# Designing a minibinder against ferrous iron transport protein A

The target is ferrous iron transport protein A from Bacillota.

Target sequence: MPGTKPIDEPNGARRLTELIVGQAGTVASLAQDRPGTRKKLAALGLLPGTRVRLLQRFPSYLIQAGRTQIVLDAELAREIWVRSD

Starting binder, 94 residues: SFLLALILFGIPGIRFLFAVIELDENGEIERVTAEVIAKKMSKEEAERKIEAYLEYAKKVAPDFFGNFKVEIEFIEEDEDGDLLYRITFERKHQ

A model of the two together, with the target as the first chain:
């Protein structure tokens, strides 16, 4: 049974901030309209194709990517689009 | 860990930006690199606040912080006059 309709999800991707804790997925795109933010997120190792898992939503977003854990504020986290499992 | 989250969010007047936590092969923390912004204060005041908070953290969590070398680096002053700092926690190897 589908839950409450969230936001529009092009190509089945949704923002990292919309995942639940424990959910994993693959980075689909970064900051489509913000090149500076895209470069910053890419420099943190969050390239499209990267496997990530959301570990924590509060007080900041914590994600696991390989051997790296990355802590992000909500502004950066919302710019990461993930195709969830 | 919980203690790392307290450090990153507990410095008055200092805004956390992001942190990268690198783990070793056993899943233990090898290095943490955090960037923070100090708003409306001098470099001397910002560094005093960061250092004071780190000294407090060492007292409340000596097992964690005793195993890490901590460095504070001034990076730049931005367009608004805010001060960007990098704080690095590197695991000591014996």
């Amino acid at each position: 049974m589908p839950g409450t309709k969230p936001i529009d999800e092009p190509n089945g991707a949704r923002r990292l901030t919309e995942l639940i804790v424990g959910q994993a997925g693959t980075v689909a795109s970064l900051a489509q309209d913000r090149p500076g933010t895209r470069k910053k997120l890419a420099a943190l190792g969050l390239l499209p194709g990267t496997r990530v898992r959301l570990l924590q939503r509060f007080p900041s977003y914590l994600i696991q990517a390989g051997r790296t854990q990355i802590v992000l504020d909500a502004e950066l986290a919302r710019e990461i689009w993930v195709r969830s499992d | 860990s919980f203690l790392l989250a307290l450090i990153l969010f507990g410095i008055p007047g200092i805004r956390f930006l992001f942190a990268v936590i690198e783990l070793d092969e056993n899943g233990e923390i090898e290095r943490v690199t955090a960037e923070v912004i100090a708003k409306k204060m001098s470099k001397e005041e910002a560094e005093r606040k960061i250092e004071a908070y780190l000294e407090y953290a060492k007292k409340v969590a000596p097992d964690f912080f005793g195993n890490f070398k901590v460095e504070i680096e001034f990076i730049e002053e931005d367009e608004d006059g805010d001060l960007l700092y990098r704080i690095t926690f590197e695991r000591k190897h014996q």

All structures and outcomes here are computed predictions, and none has been tested at the bench.

## The binder's first strand

The first variant, p.Phe18Tyr + p.Ala19Ser, is predicted to be harmless, leaving the design about level with the start. Both positions lie on the binder's first strand. Tyr18 keeps the phenylalanine's packing against target Leu44 and Leu76 and also reaches Lys40. Ser19 retains the backbone hydrogen bond to target Val71 but loses the alanine's packing there. The starting design remains the current lead.

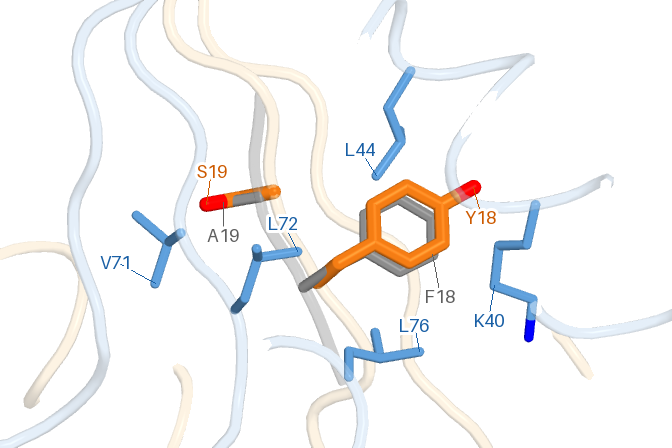
Close-up of p.Phe18Tyr + p.Ala19Ser with target Lys40, Leu44, Val71 and Leu76, showing old side chains in gray, new ones in orange and target residues in blue. Each close-up shows one of several predicted models, with close polar atoms joined by dashes; the description keeps to bonds found in a majority of the models.

With p.Leu17Ala + p.Ala19Leu, the prediction is essentially unchanged, and neither mutation is kept. Position 17 only grazes target Asp73 and Leu76 with either side chain, while Leu19 bonds to and packs against Val71 as alanine does. In the binder's first helix, Leu4 and Leu8 pick up target Val71 and Pro59 respectively, but Phe9 leaves Pro59 and Ser60.

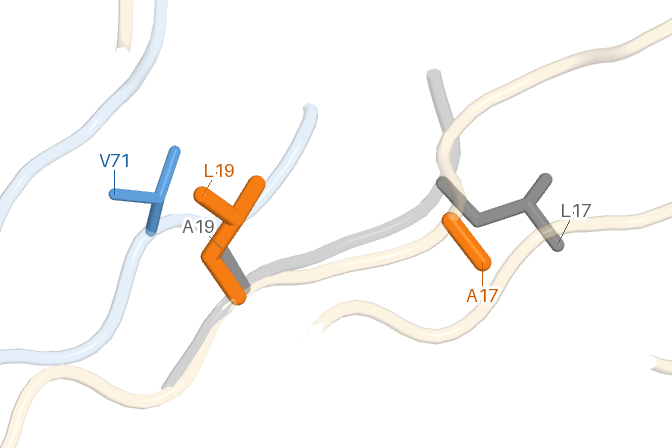
The mutations p.Leu17Ala + p.Ala19Leu beside target Val71.

Further along the strand, p.Glu22Arg + p.Leu23His brings no predicted gain or loss and is set aside. Position 22 merely brushes target Arg67 with either charge. His23 still packs against target Gln69 but gives up the leucine's packing and backbone hydrogen bond with Arg67. Elsewhere, binder Arg15 forms a salt bridge with target Asp73, and binder Phe9 loses target Ser60.

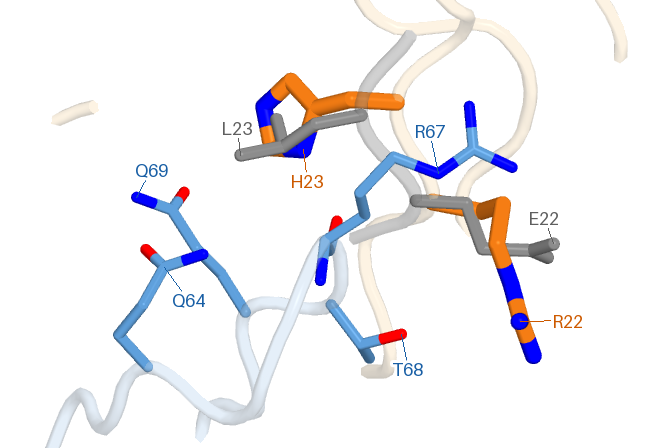
The mutations p.Glu22Arg + p.Leu23His near target Arg67, Thr68 and Gln69.

The single mutation p.Ile21His is predicted to be harmful and is dropped. Ile21 packs against target Gln69 and hydrogen-bonds to it backbone to backbone, as paired β-strands do. With histidine, the binder cannot be placed reliably. Isoleucine is nonpolar and β-branched, a shape that favors strands, so a polar ring may undermine both the packing and the pairing.

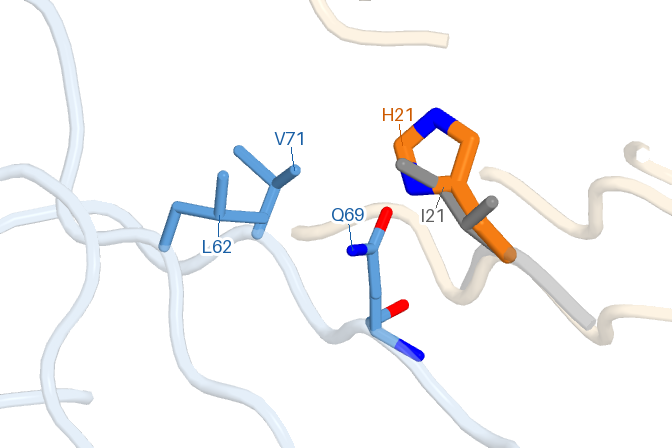
The mutation p.Ile21His with target Leu62, Gln69 and Val71.

Next, p.Leu17Met + p.Glu22Asp gives a predicted gain and becomes the current lead. Leu17 only skims target Asp73 and Leu76, whereas the flexible methionine also brushes Lys40, Val71 and Leu72. Asp22 adds a light touch on target Thr68 to the existing one on Arg67. These faint contacts explain little, and neither mutation can be credited alone.

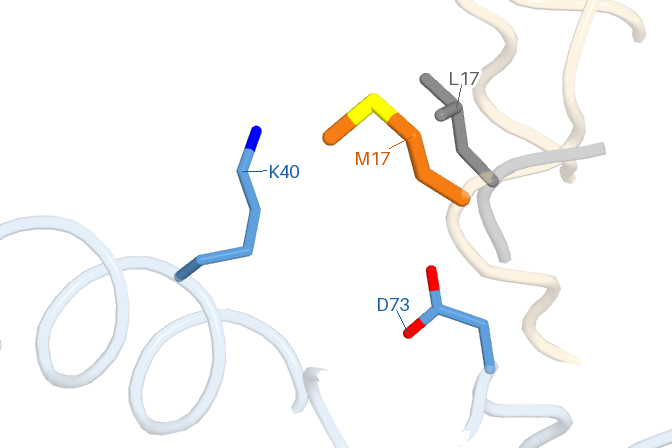
The mutation p.Leu17Met near target Lys40 and Asp73.

A large predicted loss follows from p.Ala19Ser + p.Val20Ser, which is discarded. In the lead, Ala19 bonds to and packs against target Val71, and Val20 lies lightly against Leu44, Thr68 and Gln69. The variant has no dependable binding arrangement. Since Ser19 is tolerated in the first variant, suspicion falls on losing the strand-favoring valine, or on having two small polar residues in a row.

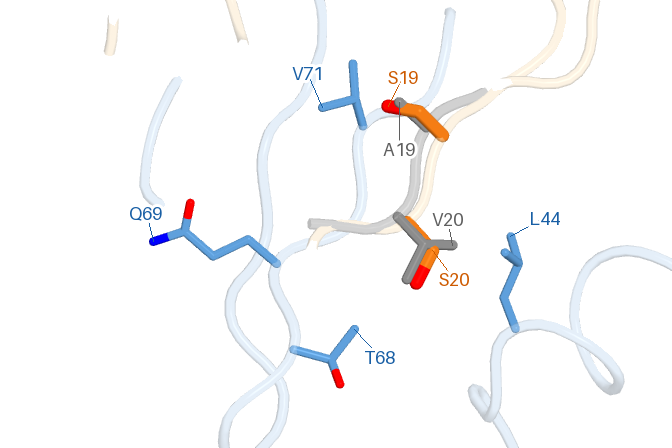
The mutations p.Ala19Ser + p.Val20Ser with target Leu44, Thr68, Gln69 and Val71.

The pair p.Met17Ile + p.Phe18Tyr is predicted to be harmless, with no advantage that would displace the lead. Ile17 trades the methionine's scattered touches for packing on target Leu76. Tyr18 holds target Leu44 and Leu76, though it loses the contact that Phe18 now makes with Lys40. Either aromatic ring appears to suit these nonpolar helix residues.

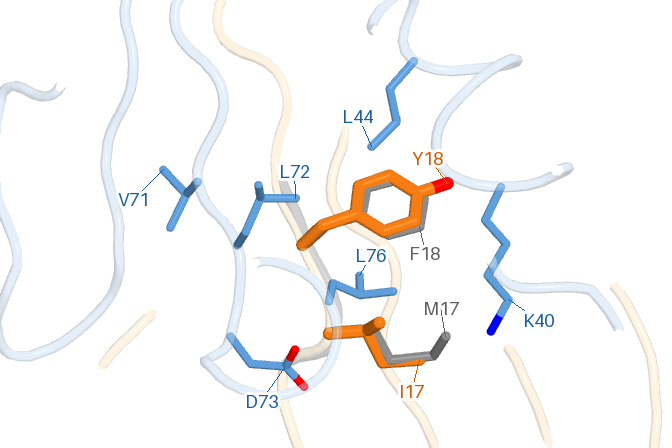
The mutations p.Met17Ile + p.Phe18Tyr with target Lys40, Leu44, Asp73 and Leu76.

## The strand beside target Gln69 and Thr68

On its own, p.Leu23Phe is predicted to be helpful, and it joins the current lead. Both side chains pack against target Gln69, and the leucine's backbone hydrogen bond to Arg67 disappears. A broad ring may cover the glutamine better, although the contacts alone do not account for the gain. That backbone bond seems dispensable, as it does with His23.

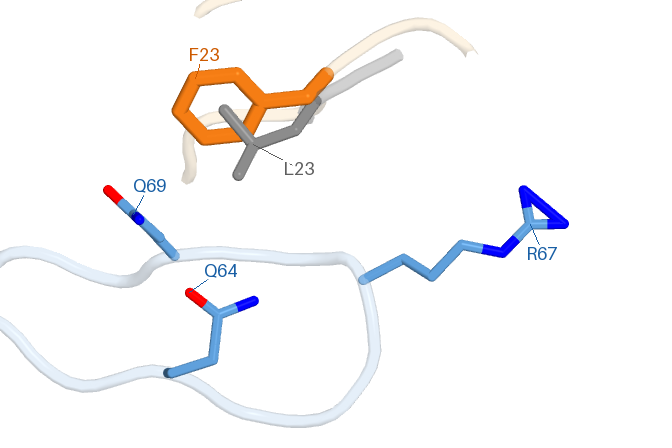
The mutation p.Leu23Phe near target Gln64, Arg67 and Gln69.

For p.Ile21Glu + p.Phe23Gly, the result is a predicted loss, so the lead stands. Both positions lose their hold on target Gln69, including the backbone bond from position 21, and the binder shifts. Binder Phe16, Met17 and Phe18 lose target Val71, Asp73 and Leu44 respectively. Met17 instead meets target Leu41, while binder Arg15 packs on target Leu76 and approaches the like-charged Arg34. Nonpolar bulk beside Gln69 probably helps hold the whole strand in place.

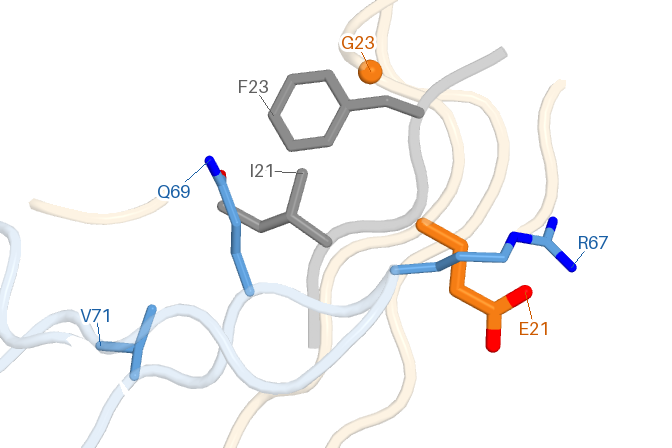
The mutations p.Ile21Glu + p.Phe23Gly with target Arg67, Gln69 and Val71.

The combination p.Asp22Glu + p.Tyr53His yields a predicted gain and is carried forward. Restoring the original glutamate exchanges a hydrogen bond that Asp22 now makes to target Thr68 for a glancing contact. Position 53, in the binder's second helix, has no lasting target contact before or after. The contacts therefore leave this gain unexplained.

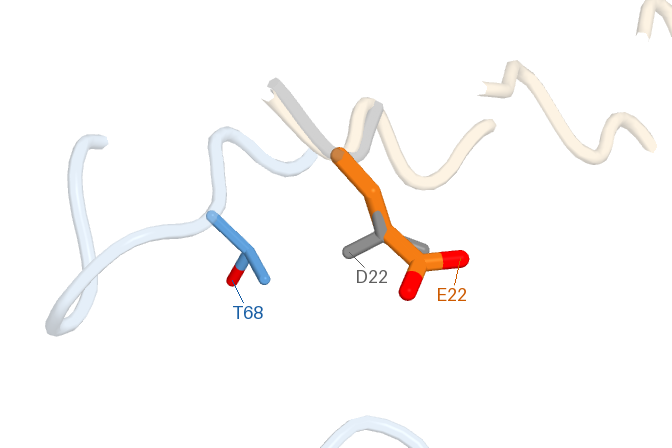
The mutation p.Asp22Glu beside target Thr68.

## Around target Lys40 and Val71

In the binder's second strand, p.Glu35Phe produces a large predicted loss and is not retained. Glu35 forms a salt bridge with target Lys40, whereas the uncharged phenylalanine finds no stable partner on the target. New packing between binder Val20 and target Thr68 does not compensate. As this is the only mutation, it is good evidence that the glutamate matters, most likely through its charge pairing.

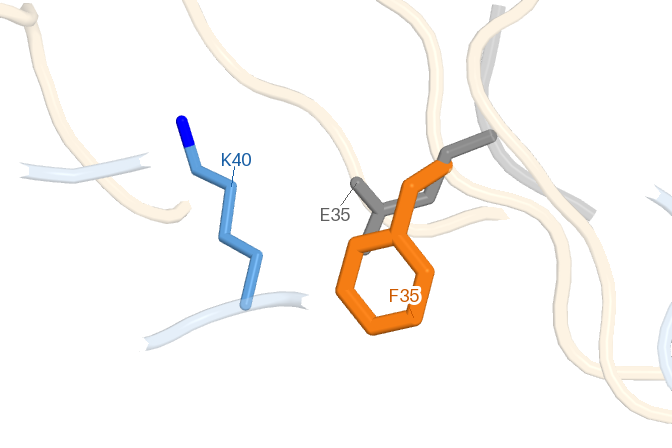
The mutation p.Glu35Phe near target Lys40.

The variant p.Met17Arg + p.Ala19Glu is predicted to be very harmful and goes no further. Arg17 keeps the methionine's backbone hydrogen bond to target Asp73 but puts a positive charge near Lys40. Glu19 preserves the bond and packing with target Val71, yet sets a carboxylate beside that nonpolar side chain. Repulsion and the cost of shedding water could both contribute. Binder Val20 gains packing on target Ile70 and binder Phe23 a backbone bond to target Arg67, without rescuing the design.

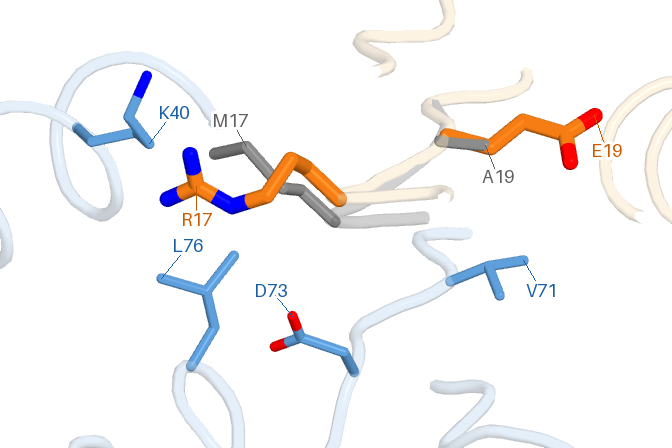
The mutations p.Met17Arg + p.Ala19Glu with target Lys40, Val71, Asp73 and Leu76.

With p.Ala19Leu + p.Glu35Asp, the predicted loss is large, and the lead is unchanged. Leu19 maintains the alanine's contacts with target Val71. Asp35 keeps the negative charge but loses the salt bridge to target Lys40, presumably because it is one carbon shorter. Binder Phe18 also loses Lys40 and binder Ile21 its packing on target Gln69, while binder Val20 gains target Ile70. Reach may matter as much as charge at position 35, though Leu19 could share the blame.

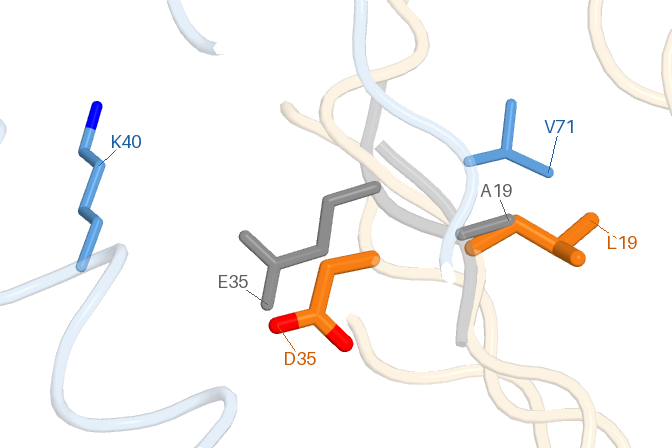
The mutations p.Ala19Leu + p.Glu35Asp with target Lys40 and Val71.

Restoring leucine with p.Met17Leu is predicted to be harmless but no improvement, so methionine stays. Both residues make the same backbone hydrogen bond to target Asp73. Together with the alanine and isoleucine variants, this suggests that position 17 works mainly through its backbone and accepts a range of nonpolar side chains.

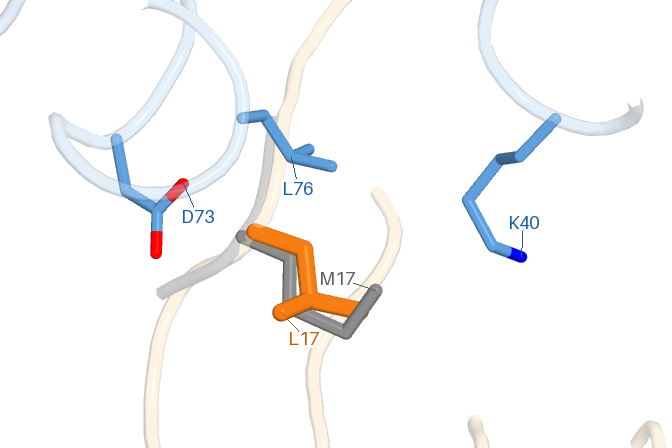
The mutation p.Met17Leu with target Lys40, Asp73 and Leu76.

The mutations p.Ala19Leu + p.Asp24Gln amount to a predicted loss and are left behind. Leu19 again keeps its contacts with target Val71, and Gln24, in a binder loop, grazes target Arg67 where aspartate makes no steady contact. Binder Val20, Glu22 and Phe23 gain contacts with target Ile70, Thr68 and Arg67 respectively, but Ile21 again stops packing on Gln69. Leucine may nudge the strand in this lead, although it is tolerated alongside Ala17 in the starting design and is never tested alone.

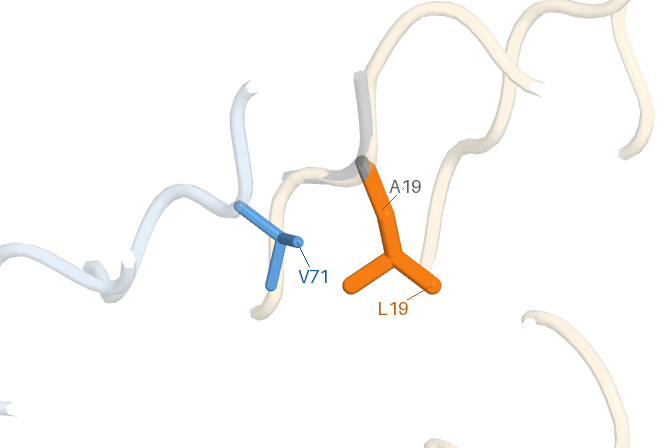
The mutation p.Ala19Leu beside target Val71.

## The first helix and the neighboring strand

In the binder's first helix, p.Ala5Val + p.Phe9His delivers a large predicted gain and becomes the current lead. Neither old residue contacts the target consistently in the preceding lead. Val5 now packs against target Pro59 and Val71, while His9 packs against Pro59 and hydrogen-bonds to Ser60. Valine plausibly fills a nonpolar gap, and histidine offers both a ring for the proline and a polar partner for the serine. Their separate contributions are unknown.

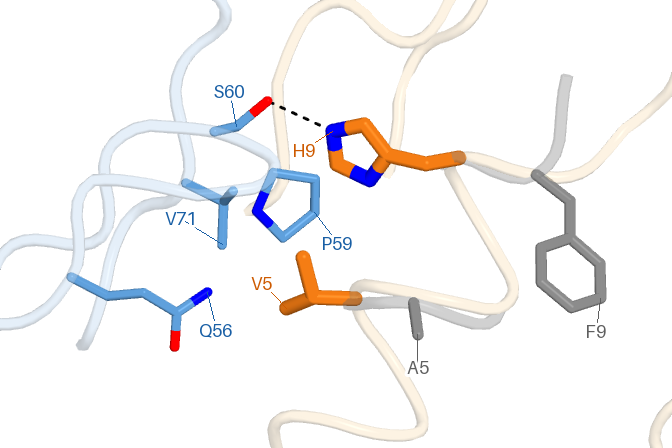
The mutations p.Ala5Val + p.Phe9His with target Gln56, Pro59, Ser60 and Val71.

The prediction holds roughly steady for p.Leu6Phe + p.Phe16Leu, which is not adopted. In the helix, Phe6 adds target Phe58 to the leucine's contact with Pro59, and His9 gains packing on Ser60. In the strand, Leu16 only brushes target Val71 and Asp73, whereas Phe16 packs against Ser60 and Val71. Binder Phe18 also loses target Leu72. Better helix packing may be offsetting poorer strand packing.

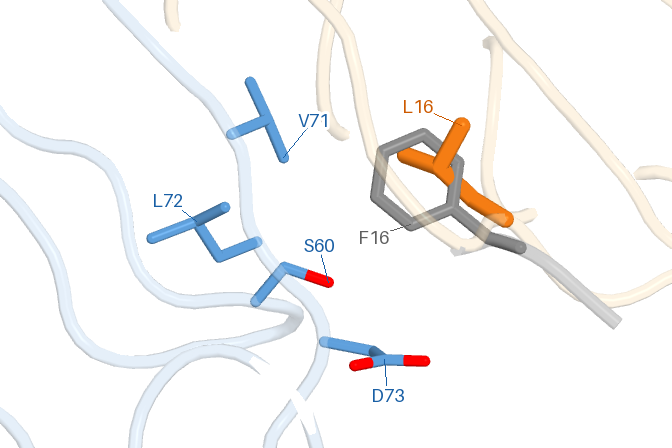
The mutation p.Phe16Leu with target Ser60, Val71, Leu72 and Asp73.

The variant p.Phe18Tyr + p.Ala19Gly is predicted to be strongly harmful and is rejected. Tyr18 keeps target Leu44, Leu72 and Leu76 but loses Lys40. Gly19 keeps the backbone bond to target Val71 without the packing, and binder Phe2 loses target Gln56. Tyrosine is tolerated in earlier variants, making glycine the likelier cause. Because Ser19 sheds the same packing harmlessly in the first variant, glycine's flexibility may be the greater problem.

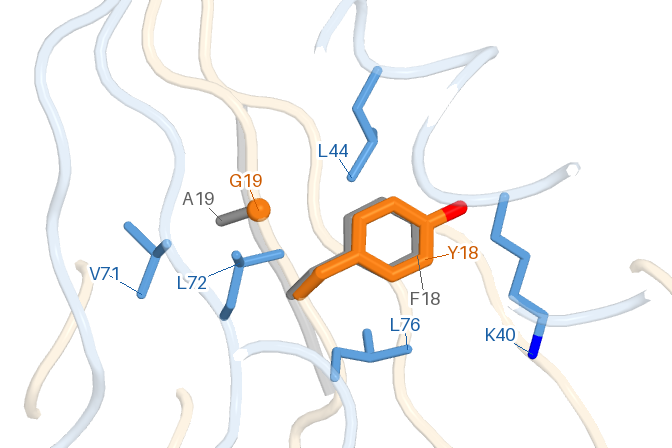
The mutations p.Phe18Tyr + p.Ala19Gly with target Lys40, Leu44, Val71 and Leu76.

## What this target asks of a binder

The best design carries p.Ala5Val + p.Phe9His + p.Leu17Met + p.Leu23Phe + p.Tyr53His. It represents a large predicted gain over the start, with a confidently modelled interface.

Final sequence: SFLLVLILHGIPGIRFMFAVIEFDENGEIERVTAEVIAKKMSKEEAERKIEAHLEYAKKVAPDFFGNFKVEIEFIEEDEDGDLLYRITFERKHQ

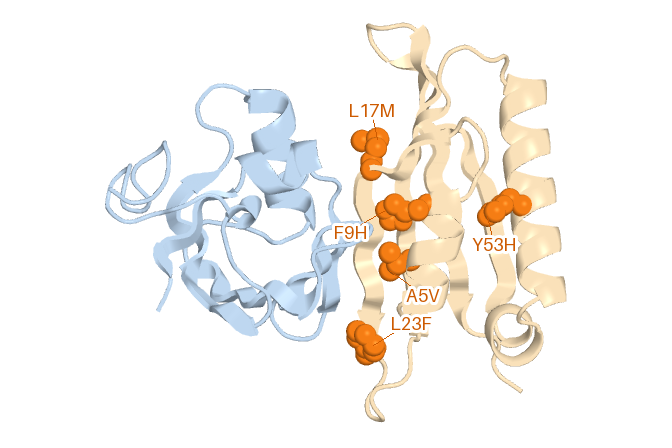
The whole final complex, with the target pale blue, the binder pale orange and the side chains that differ from the start as orange spheres.

The predictions favor a binder strand whose backbone at positions 17, 19 and 21 pairs with target Asp73, Val71 and Gln69. Along it, they favor a nonpolar residue at 17, alanine at 19, valine at 20, and isoleucine at 21 with phenylalanine at 23 against target Gln69. An aromatic ring at 18 covers target Leu44, Leu72 and Leu76, and binder Phe16 rests on target Ser60 and Val71.

Beside this strand, the predictions favor glutamate at 35 to reach target Lys40, and a helix presenting Val5, Leu6 and His9 to target Pro59, with His9 also bonding to Ser60 and Phe2 resting on target Gln56.

They argue against histidine at 21 and against losing the salt bridge from 35. Judging from paired mutations, they also disfavor charges at 17, 19 or 21, glycine at 19 or 23, and adjacent serines at 19 and 20.